Mutational analysis of a nanobody designed against a CheW-like domain

The binder covers a surface made mostly of β-strands, with adjoining loops and a little helix, on a CheW-like domain-containing protein from Paenibacillaceae. Isoleucine and valine side chains lie there among polar and charged ones. All structures and binding effects described here are computed, and none has been measured.

Target sequence: MKNYIVLGLNGEKYALSISEIQEIIKVQPITEVPCDKPFVKGVINLRGRIVPVIGLSARFGAEEAEQGPSARIVIVSSEADDIGIGVDSVDQVASFDEILPPAADNSAVASRDYLAGIGKLGDRLVSILDLKAVLGLRGEL

Starting nanobody sequence: QVQLQESGGGLVQPGGSLRLSCAASGTSVGFKFGGWYRQAPGKERELVASIYGRSLIEYAESVEGRFTISRDNVKNTLYLQMNSLKPEDTAMYYCRDFETDSWGQGTQVTVSS

Here is the predicted structure of the unmutated complex.
């Protein structure tokens, strides 16, 4: 049984497997850095380590919402280093009743290419992110 | 398999304190992501305190400043220190490990004069 963290983004709900998450932190100041990827917001200093942070809305090609008090950074591990994912909120821990194949119609923002599946939670559907696709790790780095 | 066992509940007067413990067996993962829930009679189970990795700790507004969650990775134990207890804190308290989705059986906390 896999548990997921449900994340808020532009009024939509997305999920990541909790097994892919190292920690979740409150938003801290992000130092902008030169980068050829528009979805990279910059870096943070996490207990002495430099961690790049991406904006999830920008990764999907959308505008980033104003950061509210619920905004968080979800720290995940890539092949070489940790990466932070900026989200509007972290809502709940969920165990989905059923996981369906991804479909383009389940999100107003995210392309099907960024989805690993669709989680069913009661009468609601929650888009499950494909972390490798989101981070651009399919032969890109 | 992960098995969780709460202890430390009981009857206490308003303004008193209790410390709940949640011991895990069958895993070396010491509540990396975990939390405490409570359920009062006739109410939904609610999250009151949670830990998300090394640094993020969240509290429900109703308990912030009075409750403190902590863990001991060596003993594989999650704690909830409850101070300045109020009658509305009366509930069955449950621990949960979020990675394994394991729950304890609960420990009763009753605050009454």
């Amino acid at each position: 049984m896999k548990n997921y963290i449900v994340l808020g983004l532009n009024g939509e709900k997305y999920a990541l497997s909790i097994s892919e998450i190292q920690e979740i932190i409150k938003v801290q100041p992000i130092t902008e850095v030169p980068c050829d990827k528009p979805f990279v917001k910059g870096v943070i200093n996490l207990r002495g380590r430099i961690v790049p942070v991406i904006g999830l809305s920008a990764r999907f090609g959308a505008e980033e919402a104003e950061q509210g008090p619920s905004a968080r950074i979800v720290i995940v591990s890539s092949e070489a280093d940790d990466i932070g994912i900026g989200v509007d909120s972290v809502d709940q821990v969920a165990s989905f009743d059923e996981i369906l194949p991804p479909a383009a119609d389940n999100s107003a923002v995210a392309s099907r290419d960024y989805l690993a599946g669709i989680g069913k939670l009661g009468d609601r559907l929650v888009s499950i992110l494909d972390l490798k696709a989101v981070l651009g790790l399919r032969g890109e780095l | 398999q992960v098995q969780l066992q709460e202890s430390g509940g009981g009857l206490v007067q308003p303004g008193g304190s209790l410390r709940l413990s949640c011991a895990a067996s069958g895993t070396s993962v010491g509540f990396k992501f975990g939390g405490w829930y409570r359920q009062a009679p006739g109410k939904e189970r609610e999250l009151v305190a949670s830990i998300y990795g090394r640094s993020l700790i969240e509290y429900a507004e109703s308990v912030e400043g009075r409750f403190t969650i902590s863990r001991d990775n060596v003993k594989n134990t999650l704690y909830l220190q409850m101070n300045s207890l109020k009658p509305e804190d009366t509930a069955m308290y449950y621990c949960r490990d979020f990675e394994t989705d394991s729950w304890g059986q609960g420990t009763q906390v009753t605050v009454s004069s």

Numbering is sequential along each chain and follows no antibody scheme. Each round mutates the binder, starting from the best design so far, and is judged against that design.

Round 1 makes K32F in CDR1, where the lysine rests against target Gln22. After K32F, the binder is predicted to bind more loosely, and the starting design stays. The mutant cannot be placed reliably on the target, so it is only an inference that a rigid ring suits this polar neighbour less well than a flexible, charged chain.

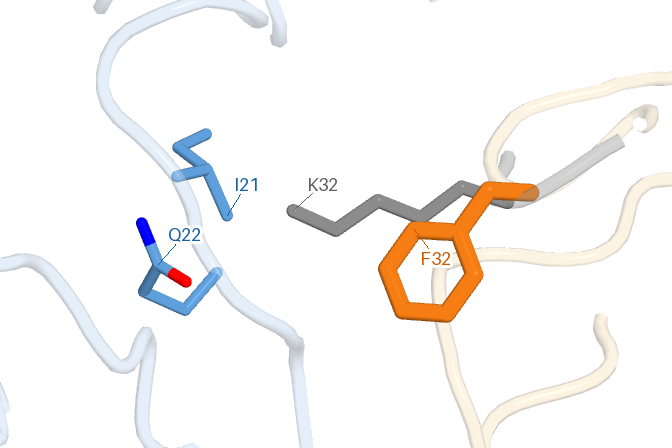
K32F near target Ile21 and Gln22, with the old side chain gray, the new one orange and target residues blue. Dashes in these pictures mark polar contacts in a single prediction; the discussion ignores those that don't recur across predictions.

Round 2 makes R54Y in CDR2, where the arginine lies against target Arg47, bringing positive charges together. For binding to the target, R54Y is predicted to be beneficial, and it is carried forward. Tyr54 also lies against Arg47, so it probably removes the repulsion while preserving the packing.

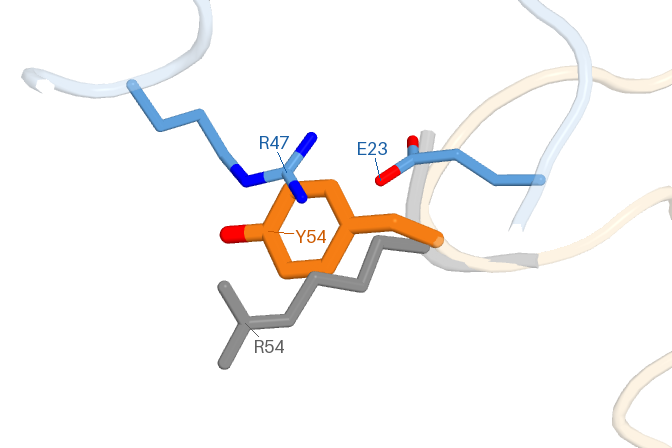
R54Y with target Glu23 and Arg47.

Round 3 makes F98W in CDR3. The phenylalanine contacts target Ile18 and Val93, and its backbone hydrogen-bonds to target Asn3. The computed effect of F98W on binding is neutral, so Phe98 stays. Tryptophan keeps the same partners. Elsewhere, binder Leu47 meets target Gln92 and binder Arg96 bonds to Asn3, while binder Phe33 leaves target Glu23 and binder Asp101 stops packing against Asn3. These shifts may cancel out.

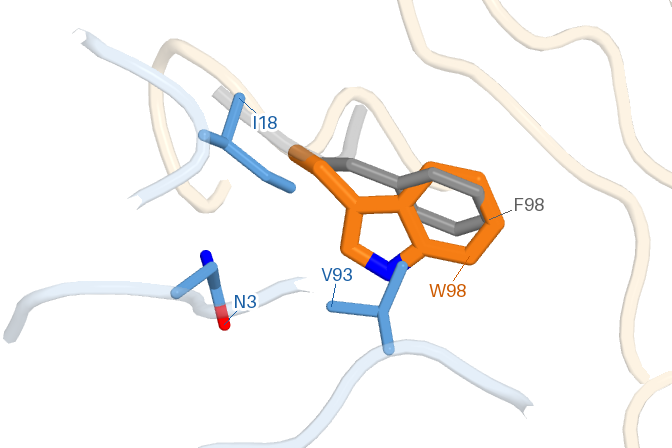
F98W with target Asn3, Ile18 and Val93.

Round 4 makes E99N in CDR3, where the glutamate only grazes target Ile18. Carrying E99N, the binder is predicted to be severely impaired in binding, and the mutation is dropped. No dependable bound arrangement emerges, and the glutamate's faint contact does not explain so large a loss.

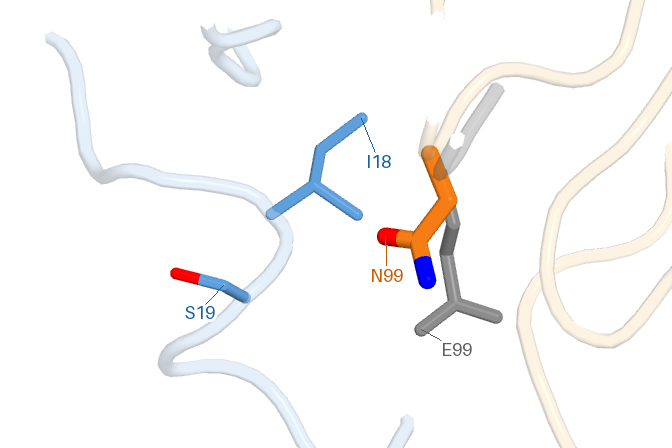
E99N with target Ile18 and Ser19.

Round 5 makes R96Q/F98G in CDR3. Binder Arg96 brushes target Asn3, Val93 and Ser95, while Phe98 covers target Ile18 and Val93. After R96Q/F98G, the binder is expected to bind more loosely, and neither mutation is kept. Gln96 remains marginal, and Gly98 keeps the backbone bond to Asn3 but loses the hydrophobic contacts. The missing ring is a plausible cause, although neither mutation is tested alone.

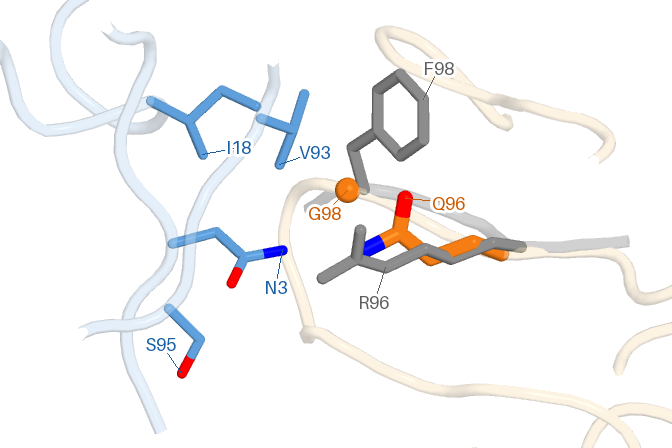
R96Q/F98G with target Asn3, Ile18, Val93 and Ser95.

Round 6 makes L56V in CDR2, where the leucine sits against target Ile24 and Lys26. For modelled binding, L56V is detrimental, so Leu56 stays. Valine touches target Ile24 and Ile25 but no longer Lys26, which suggests that leucine's longer reach toward the lysine is useful.

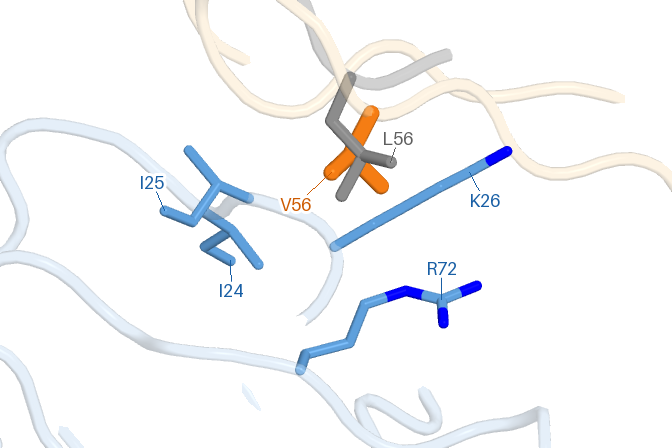
L56V with target Ile24, Ile25, Lys26 and Arg72.

Round 7 makes Y54N, replacing the tyrosine that lies along target Arg47. The predicted effect on binding is a reduction, and Tyr54 stays. Asparagine only skims target Glu23 and Arg47. Binder Ser55 gains hydrogen bonds to both, but these apparently do not make up for the lost packing.

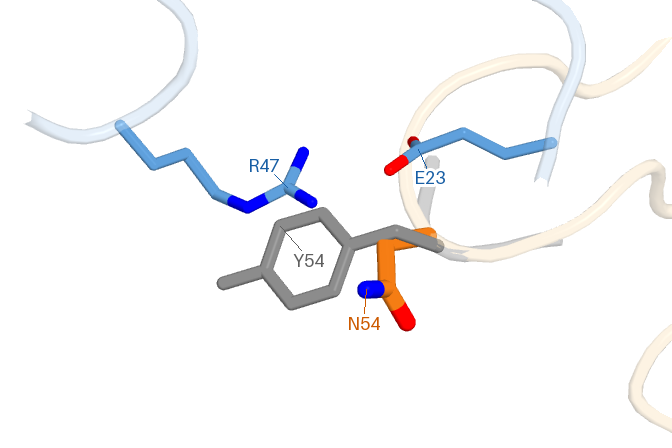
Y54N with target Glu23 and Arg47.

Round 8 makes L56V/E99H, changing the leucine beside target Ile24 and Lys26 and the glutamate at the edge of target Ile18. Carrying both, the binder is greatly impaired in computed binding, and the pair is discarded. Its position on the target is uncertain. Since L56V alone costs less, the change at position 99 probably adds to the damage.

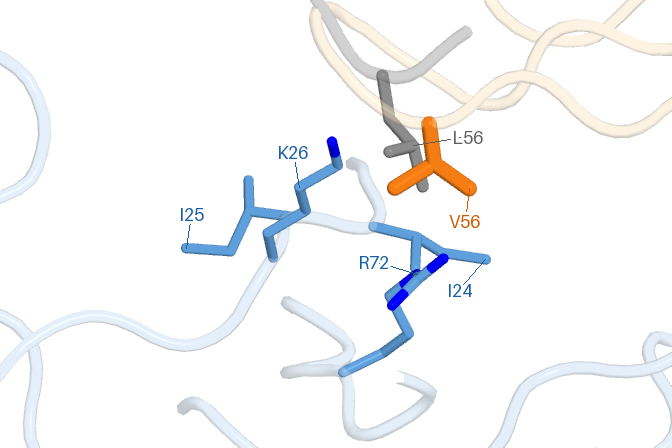
L56V with target Ile24, Ile25, Lys26 and Arg72.

Round 9 makes F98K, replacing the ring that spans target Ile18 and Val93. After F98K, the binder is predicted to bind more loosely, so Phe98 stays. Lysine keeps Val93 and the backbone bond to target Asn3 but loses Ile18. Binder Tyr54 gains contact with target Glu23, while binder Lys32 loses its bond to the backbone of target Gln22. A slender, charged chain seems a poor cover for this hydrophobic patch.

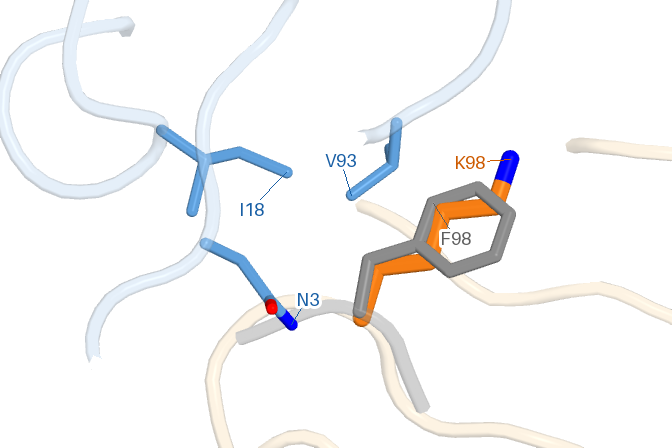
F98K with target Asn3, Ile18 and Val93.

Round 10 makes R96T, replacing the arginine that lightly touches target Asn3, Val93 and Ser95. For binding to the target, R96T is computed to be beneficial, and it joins R54Y in the best design so far. Thr96 has no lasting contact with the target, but binder Lys32 gains a hydrogen bond to target Gln22. The benefit may be indirect, perhaps because a small, β-branched residue steadies the base of CDR3.

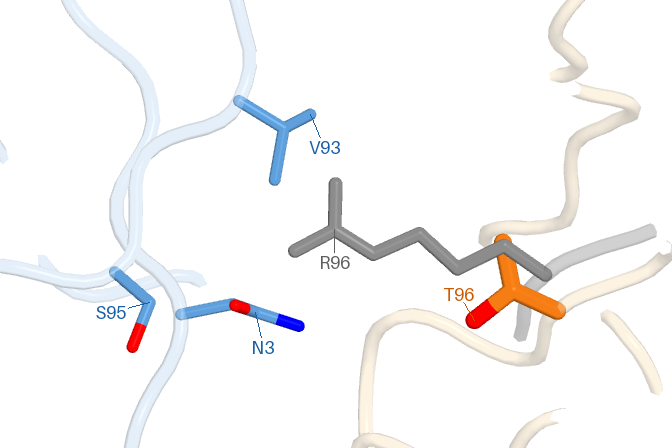
R96T with target Asn3, Val93 and Ser95.

Round 11 makes K32R/E99N. Binder Lys32 lies against target Gln22 and bonds to its side chain and backbone, and Glu99 now rests on target Ile18. The modelled effect on binding is a reduction, and neither mutation is kept. Arg32 bonds to the backbone of target Ile21 and Gln22 but loses the side-chain bond, Asn99 hardly reaches Ile18, and binder Phe33 gains target Ile24. Its earlier result makes E99N the likelier cause, but the part played by K32R is unresolved.

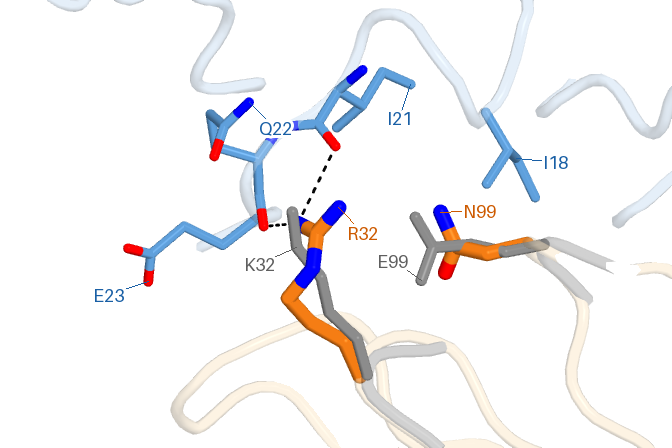
K32R/E99N with target Ile18, Ile21, Gln22 and Glu23.

Round 12 makes G53S/E58L in CDR2. The glycine grazes target Gln22 and Glu23, and the glutamate forms a salt bridge with target Arg72. Carrying G53S/E58L, the binder is predicted to be strongly impaired in binding, and the pair is dropped. No trustworthy complex is obtained. Leucine cannot form the salt bridge and serine may crowd the turn, so either or both could be responsible.

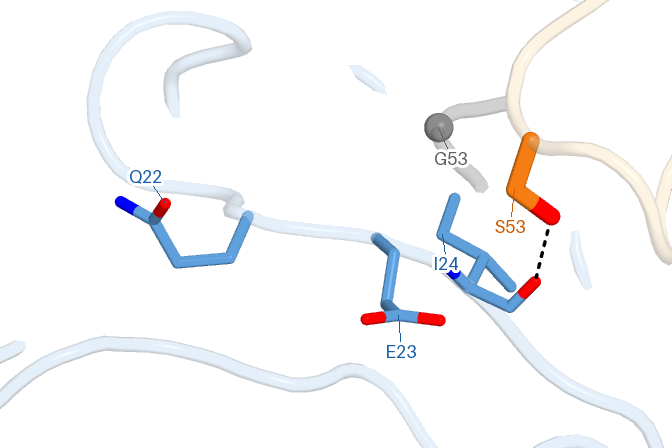
G53S with target Gln22, Glu23 and Ile24.

Round 13 makes S28T/F98W. Ser28 in CDR1 has no persistent target contact, while Phe98 covers target Ile18 and Val93 and bonds through its backbone to target Asn3. After S28T/F98W, the binder is expected to bind tighter, and both are carried forward. Thr28 stays off the interface, and Trp98 keeps the old contacts while also packing against Asn3. The larger ring may help, but F98W alone is neutral in round 3, so the gain could depend on Thr28 or on the Thr96 now present.

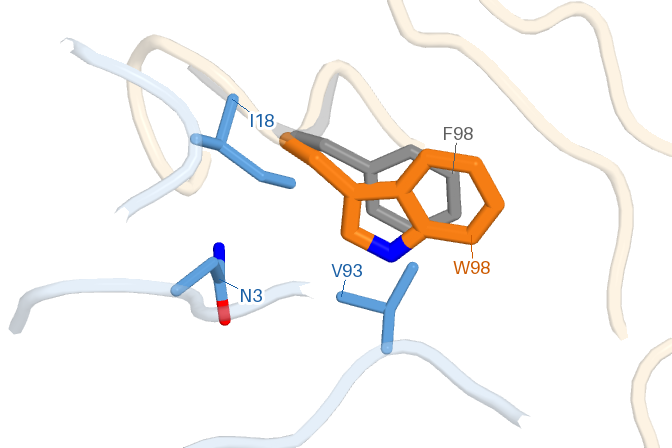
F98W with target Asn3, Ile18 and Val93.

Round 14 makes F33L/G34A in CDR1. The phenylalanine contacts target Ile18, Ile21 and Gln22, and the glycine has no regular partner on the target. For predicted binding, the pair is neutral and is not adopted. Leu33 keeps both isoleucines but loses Gln22, Ala34 adds no contact, and binder Trp98 stops packing against target Asn3. Covering the isoleucines may matter more than reaching Gln22.

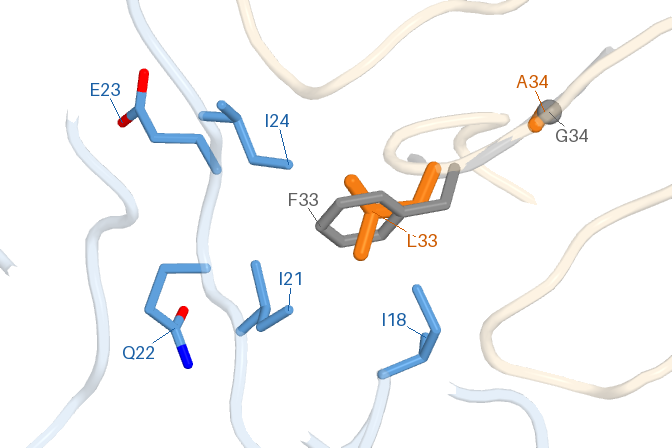
F33L/G34A with target Ile18, Ile21, Gln22, Glu23 and Ile24.

Round 15 makes Y54E at the tyrosine resting on target Arg47. The computed effect on binding, judged against the best design so far, is neutral, so Tyr54 stays. Glutamate still lies against Arg47, with no salt bridge seen, and binder Leu56 gains target Ile25. The position appears to need enough length to pack without a positive charge, whether or not it has a ring.

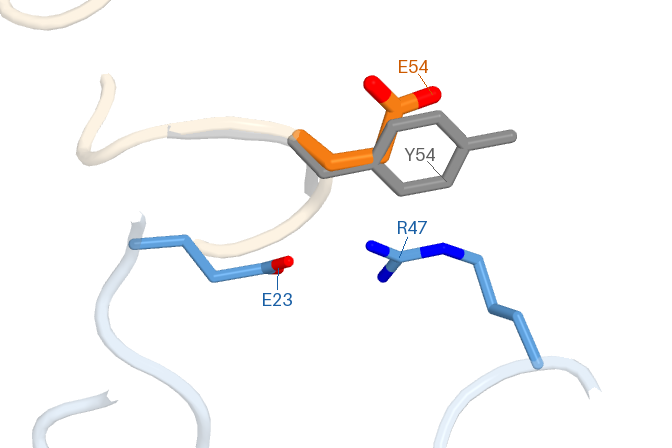
Y54E with target Glu23 and Arg47.

Round 16 makes F33Y, adding a hydroxyl to the ring that contacts target Ile18, Ile21 and Gln22. Carrying F33Y, the binder is severely impaired in modelled binding, and Phe33 stays. Tyrosine keeps both isoleucines and bonds to the Ile21 backbone, but it loses Gln22, and the backbone-to-backbone hydrogen bond between binder Tyr52 and target Ile24 disappears. Making room for the hydroxyl may pull the two backbones apart.

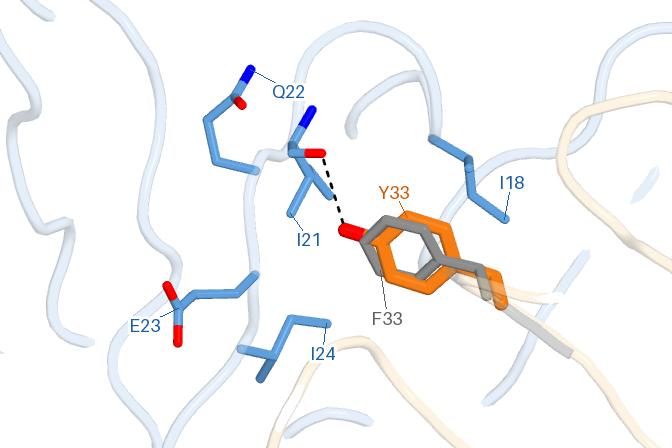
F33Y with target Ile18, Ile21, Gln22, Glu23 and Ile24.

Round 17 makes F33L alone, at the same ring beside target Ile18, Ile21 and Gln22. After F33L, the binder is predicted to bind about as before, and Phe33 is retained. Leucine again holds just the isoleucines. Binder Leu56 gains target Ile25, while binder Lys32 loses its bond to the Gln22 backbone and binder Trp98 its packing against target Asn3. A smaller nonpolar side chain seems sufficient here.

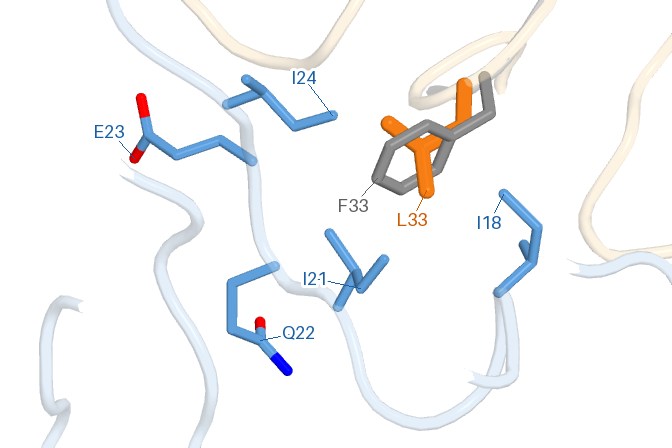
F33L with target Ile18, Ile21, Gln22, Glu23 and Ile24.

The best design overall carries S28T/R54Y/R96T/F98W. It is predicted to bind far better than the starting nanobody, and its interface is modelled with moderate confidence.

Final nanobody sequence: QVQLQESGGGLVQPGGSLRLSCAASGTTVGFKFGGWYRQAPGKERELVASIYGYSLIEYAESVEGRFTISRDNVKNTLYLQMNSLKPEDTAMYYCTDWETDSWGQGTQVTVSS

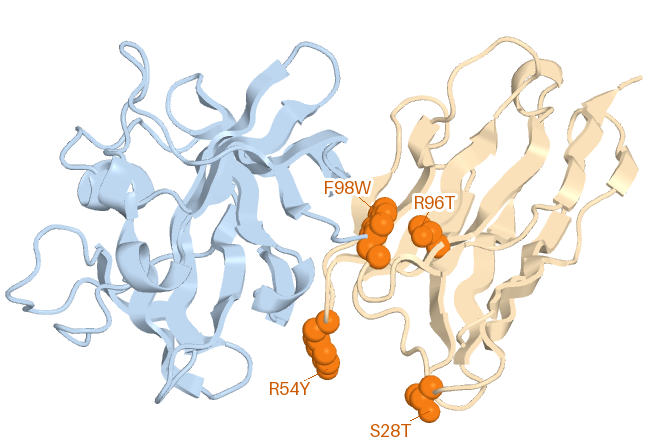
The final complex, with the target pale blue, the binder pale orange and side chains that differ from the start as orange spheres.

The predictions favor a binder that covers the target's hydrophobic residues with nonpolar side chains: phenylalanine or leucine at position 33 for target Ile18 and Ile21, tryptophan or phenylalanine at 98 for target Ile18 and Val93, and leucine at 56 for target Ile24 and the nearby Lys26. In the favored model, binder Tyr52, which is never mutated, covers target Ile5 and Ile24 and pairs with the Ile24 backbone. Around this core, binder Lys32 bonds to target Gln22, binder Glu58 pairs with target Arg72, and binder Asp101 and the Trp98 backbone bond to target Asn3. Tyrosine or glutamate is favored at 54, facing target Arg47, and threonine is favored over arginine at 96.

The predictions disfavor arginine or a short amide at binder position 54, phenylalanine at 32, tyrosine at 33, valine at 56 and lysine at 98. They also argue against the pairs R96Q/F98G and G53S/E58L, and for keeping binder Glu99, since every variant that replaces it fares worse despite its modest contact with the target.